Changing a minibinder against the endoribonuclease YoeB

The binder covered a patch of β-sheet on bacterial YoeB, along with a neighbouring loop and the C-terminal tail. This surface mixed hydrophobic and aromatic side chains with charges of both signs. All structures and effects on binding described here came from computation, and none was measured.

Target sequence: MASFLSKQAKKDAKKIASSGLKSQAQTLLEILQTNPYQPPYEKLVGNLAGYYSRRINIQHRLVYEIHEQERIVRVLRMWTHYE

Starting binder, 94 residues: MEKFNFSELKKAFNRFVRKVERVKEVKEKNKKLSKEEEREFRRSLRIFRAKFEYFKRALKKRGGKFSKELYNDFMQMEFLFFVAEELIEEIKEQ

The binder initially made contact through helices 1 and 3. Each step changed the best design so far, called the reference, and was compared with it.

1. Methionine 75 in helix 3 was changed to arginine. The methionine had rested against the target's Arg61, Trp79 and His81. The variant was expected to be a stronger binder and became the reference. Arg75 formed a salt bridge with the target's Glu42 and kept touching Arg61 and His81, though not Trp79. The new charge pair probably outweighed any repulsion from Arg61.

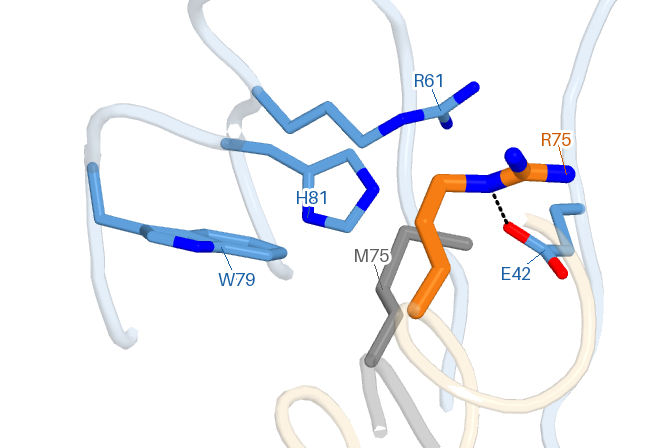
Methionine 75 to arginine near target Glu42, Arg61, Trp79 and His81, with the old side chain gray, the new one orange and target residues blue. These views use one predicted model apiece and draw its polar contacts as dashes; the text goes by what most predictions agree on, which may be fewer bonds.

2. Lysine 56 in helix 2 went to arginine, and phenylalanine 66, in a loop, to tyrosine. The lysine had grazed the target's Tyr82, while the phenylalanine had no lasting contact. Predicted binding stayed about the same, so neither change was kept. Neither new side chain settled against the target, which likely explained the indifference.

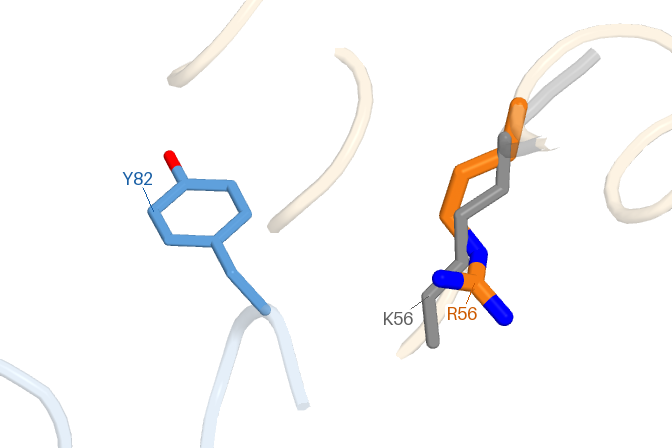
Lysine 56 to arginine, shown with target Tyr82.

3. In helix 3, phenylalanine 79 became methionine and glutamate 86 became aspartate. The ring had lain against the target's Lys43, Leu44, Tyr51, Tyr52, Ser53 and Val63, and the glutamate had paired with Arg74 and touched Leu76. A stronger binder was expected, and both changes entered the reference. Met79 contacted the target's Leu44 and Tyr52, while Asp86 retained Arg74 and Leu76 despite lying near the like-charged Glu65. The binder's Lys24 also bonded to target Tyr51 and Glu65. Slimmer or shorter side chains may have seated the helix better, but the two effects could not be separated.

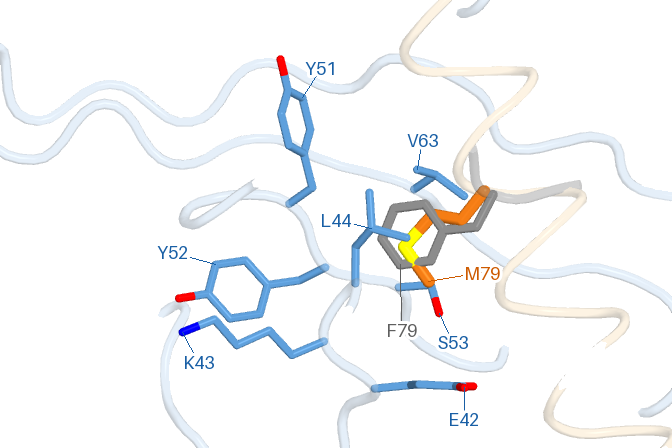
Phenylalanine 79 to methionine among target Glu42, Lys43, Leu44, Tyr51, Tyr52, Ser53 and Val63.

4. Aspartate 86, which paired with the target's Arg74 and touched Leu76, was changed to isoleucine. This was expected to be a far weaker binder and was dropped. Ile86 leaned on the target's Leu76 and Arg77, but the salt bridge was gone, as were the bonds from binder Lys24 to target Tyr51 and Glu65. Hydrophobic contact apparently could not replace an acid beside Arg74.

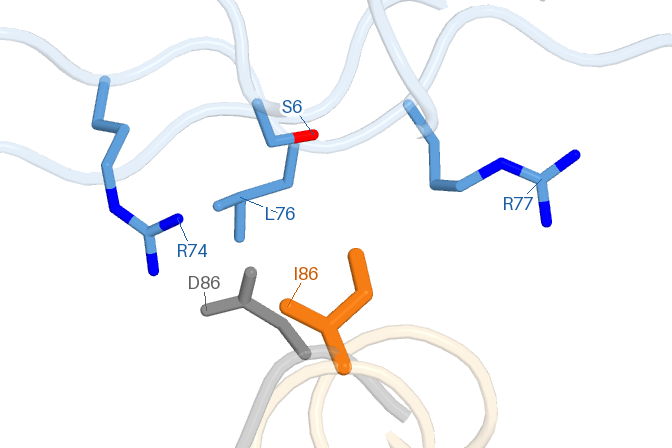
Aspartate 86 to isoleucine, with target Ser6, Arg74, Leu76 and Arg77.

5. Lysine 56, which had no stable target contact in this reference, was changed to tyrosine. The result, expected to be a stronger binder, became the new reference. Tyr56 lay against the target's Tyr82 and hydrogen-bonded to the backbone of Glu83, and the binder's Phe52 and Glu53 also engaged Tyr82. The ring plausibly gave the target's tail a surface to rest on, drawing helix 2 into the interface.

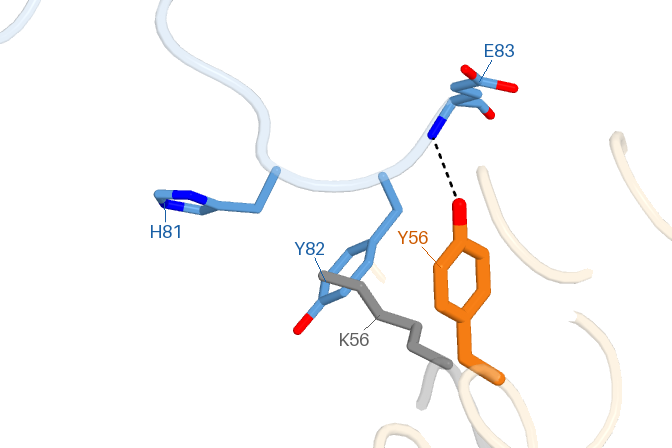
Lysine 56 to tyrosine beside target His81, Tyr82 and Glu83.

6. This step combined valine 17 to arginine in helix 1, phenylalanine 52 to leucine in helix 2, and asparagine 72 to tyrosine in helix 3. The valine had brushed the target's Leu48, the phenylalanine had touched Tyr82, and the asparagine had no regular partner. The combination was expected to be a stronger binder, and all three were carried forward. Arg17 reached the target's Gly46, Leu52 stayed on Tyr82, and Tyr72 met Glu42. Wider coverage of the target's loop may have helped, though this step could credit no single change.

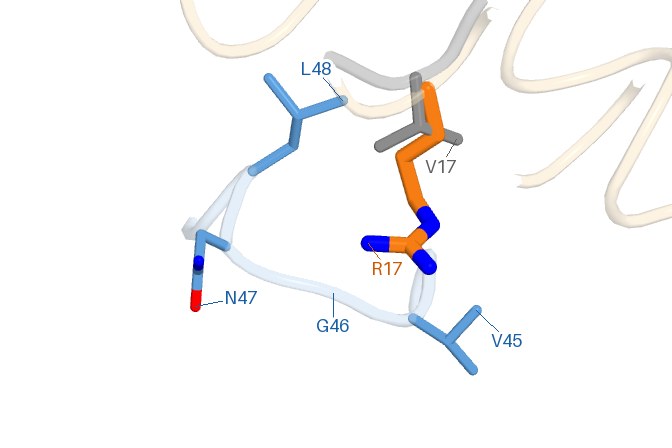
Valine 17 to arginine near target Val45, Gly46, Asn47 and Leu48.

7. Phenylalanine 82 in helix 3, which sat against the target's Arg77 and Thr80, was changed to aspartate. The prediction was for a far weaker binder, and the reference stood. No reliable bound arrangement emerged, so new contacts could not be read. A small charged group was probably a poor substitute for the ring's broad nonpolar face, even near an arginine.

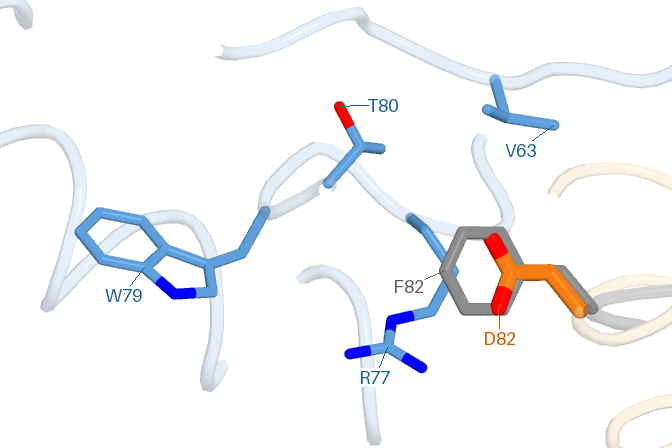
Phenylalanine 82 to aspartate, overlaid on the reference with target Val63, Arg77, Trp79 and Thr80.

8. Glutamate 78 in helix 3 went to serine. It had lain along the target's Thr80, His81 and Tyr82, hydrogen-bonding to both the backbone and side chain of His81. Expected to be a weaker binder, the variant was set aside. Ser78 made no persistent contact, presumably being too short to hold the tail.

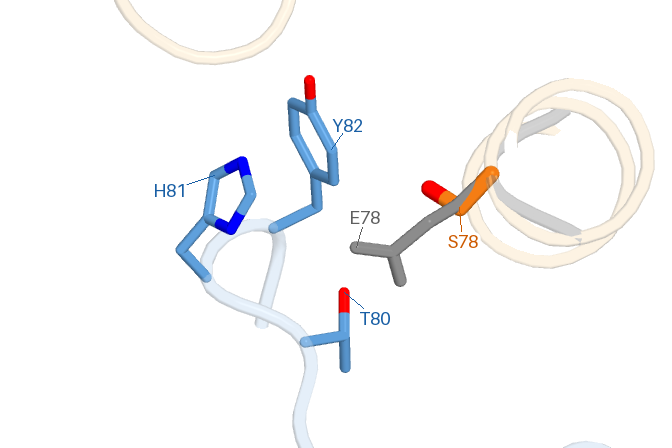
Glutamate 78 to serine, with target Thr80, His81 and Tyr82.

9. Tyrosine 56, resting on the target's Tyr82, was changed to arginine. A weaker binder was expected, so the tyrosine stayed. Arg56 found no firm partner, and the binder's Glu78 lost Tyr82, although its Lys60 moved against that ring. Since lysine and arginine both failed to engage here, the site seemed to suit an aromatic ring better than a flexible positive side chain.

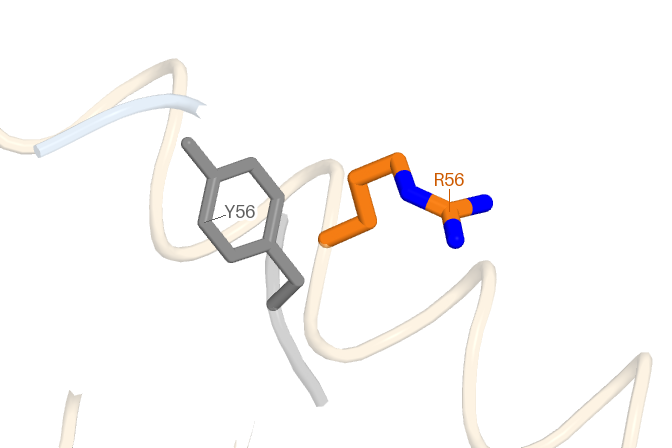
Tyrosine 56 to arginine, shown in overlay without target residues.

10. Glutamate 90 in helix 3, only lightly touching the target's Arg74, was changed to arginine. The variant was expected to bind about as well as the reference and was not adopted. Arg90 paired with the target's Glu65 but also pressed against the positive Arg74, while the binder's Phe13, Arg17 and Met79 lost contacts. Gains and losses may have cancelled.

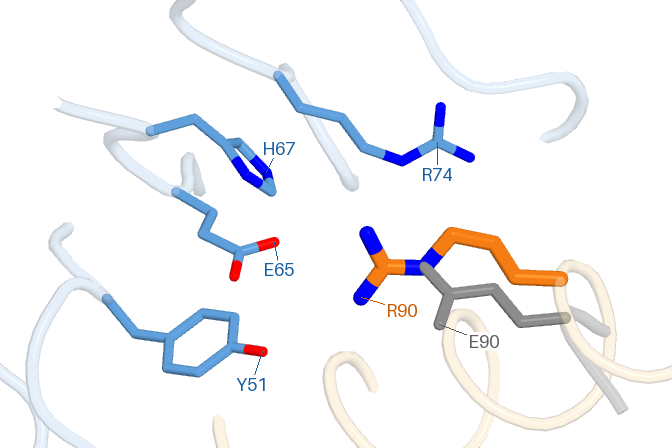
Glutamate 90 to arginine near target Tyr51, Glu65, His67 and Arg74.

11. Lysine 24 in helix 1 became asparagine. The lysine had touched the target's Leu48, hydrogen-bonded to Tyr51 and formed a salt bridge with Glu65. Expected binding hardly moved, and the lysine was retained. Asn24 kept only Leu48, suggesting that the lost polar bonds contributed little overall, perhaps because water could satisfy the same groups.

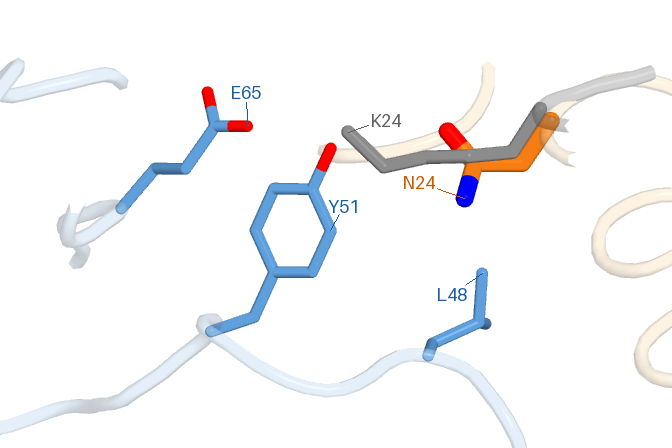
Lysine 24 to asparagine, with target Leu48, Tyr51 and Glu65.

12. Lysine 24 to histidine was combined with phenylalanine 82 to aspartate. The lysine had engaged the target's Leu48, Tyr51 and Glu65, and the ring had covered Arg77 and Thr80. The pair was expected to be a much weaker binder and was discarded. The modelled complex was too uncertain to interpret. Asp82 alone had done similar damage in step 7, so the histidine could not be judged.

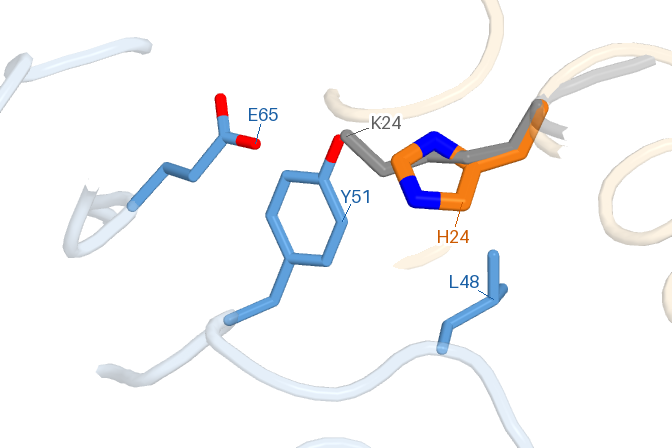
Lysine 24 to histidine, overlaid on the reference with target Leu48, Tyr51 and Glu65.

13. Glutamate 21 in helix 1 was changed to glutamine. It had touched the target's Asn47 and Leu48 and hydrogen-bonded to the Asn47 backbone. Predicted strength was essentially unchanged, leaving the reference in place. Gln21 touched the same residues without the hydrogen bond, so neither that bond nor the charge appeared essential.

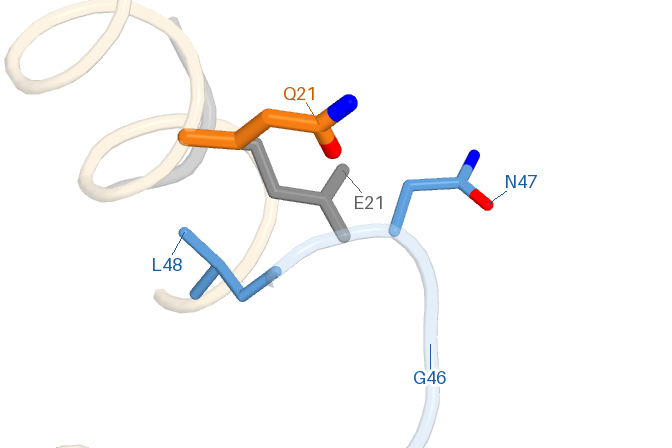
Glutamate 21 to glutamine beside target Gly46, Asn47 and Leu48.

14. Leucine 52, in contact with the target's Tyr82, was changed back to phenylalanine. The variant was expected to be an equally good binder, or nearly so, and leucine stayed. Phe52 also rested on Tyr82, so either hydrophobic side chain seemed adequate. By inference, the gain in step 6 owed more to the binder's Arg17, Tyr72 or both.

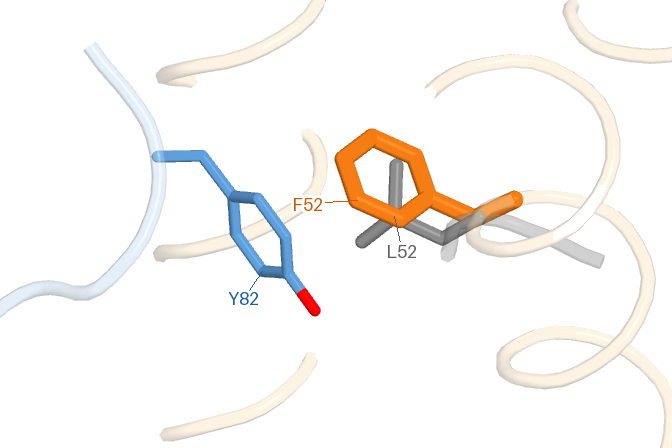
Leucine 52 to phenylalanine, with target Tyr82.

15. Arginine 17, which lay over the target's Gly46, went to asparagine. A far weaker binder was expected, and the change was rejected. Asn17 hydrogen-bonded to the target's Asn47, but the binder's Phe13 lost Val45, its Val20 lost Leu48, and its Glu21 lost the bond to Asn47. Helix 1 may have met the loop less favorably despite the new bonds, though the contacts did not fully explain so large a drop.

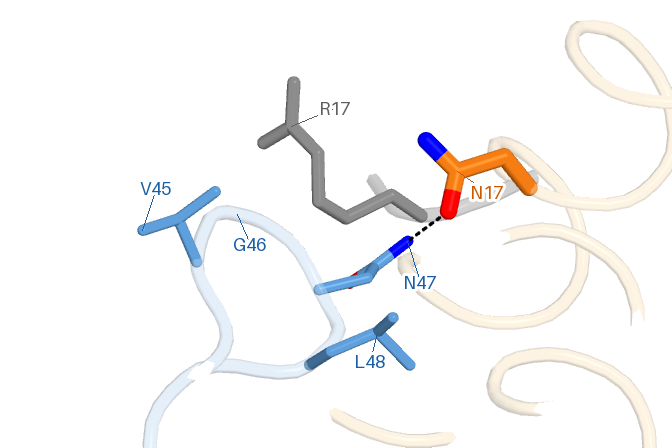
Arginine 17 to asparagine along target Val45, Gly46, Asn47 and Leu48.

16. Glutamine 76 in helix 3 was changed to serine. It had touched the target's Leu44 and Val45 and hydrogen-bonded to the backbone of Lys43 and Val45. This variant was expected to be a much weaker binder and was not kept. Ser76 only skimmed Leu44, and the binder's Phe13, Arg17 and Tyr72 lost their loop contacts. The glutamine's reach and amide group probably held the loop in place for those neighbors.

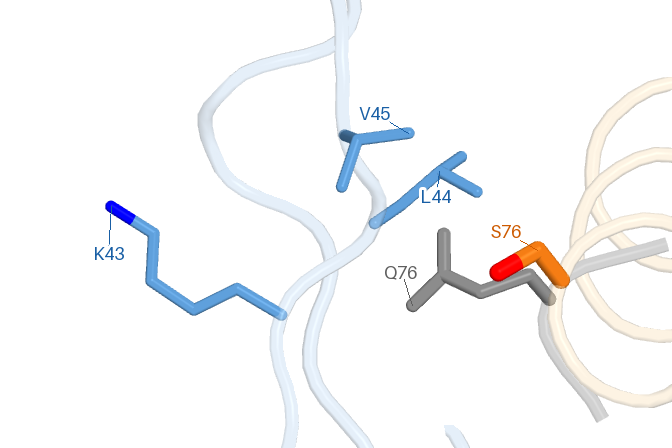
Glutamine 76 to serine near target Lys43, Leu44 and Val45.

The best design was the reference from step 6, carrying Arg17, Leu52, Tyr56, Tyr72, Arg75, Met79 and Asp86. It had a confidently modelled interface and was expected to be a far stronger binder than the starting design.

Final sequence: MEKFNFSELKKAFNRFRRKVERVKEVKEKNKKLSKEEEREFRRSLRIFRAKLEYFYRALKKRGGKFSKELYYDFRQMEMLFFVAEDLIEEIKEQ

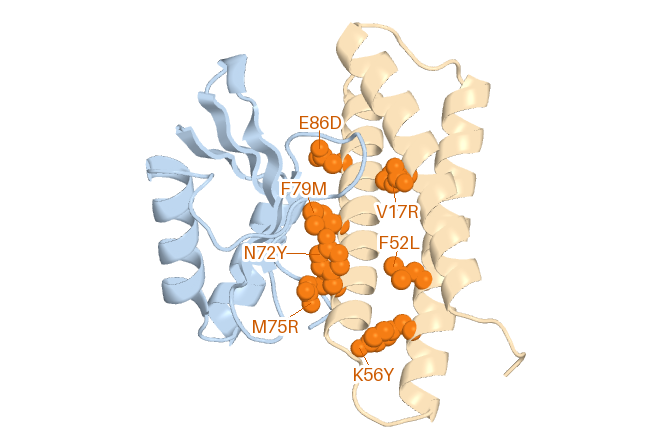
The final complex, with the target pale blue, the binder pale orange and side chains that differ from the start as orange spheres.

The predictions favored an interface built mainly on binder helix 3. It called for glutamine at 76 to bond to the target's loop backbone, a phenylalanine ring at 82 against Arg77 and Thr80, and an acid at 86 facing Arg74. Arginine at 75 suited the target's Glu42, while glutamate at 78 and tyrosine at 56 held its tail. Arginine was preferred over asparagine at 17, and Met79 and Tyr72 were supported only as parts of combined changes.

Binder positions 21, 24, 52 and 90 tolerated the single changes tried. The predictions argued against shortening 76 or 78 to serine, putting aspartate at 82 or isoleucine at 86, and replacing the ring at 56 with a positive side chain. An added salt bridge or hydrogen bond did not by itself improve predicted binding when contacts elsewhere were lost.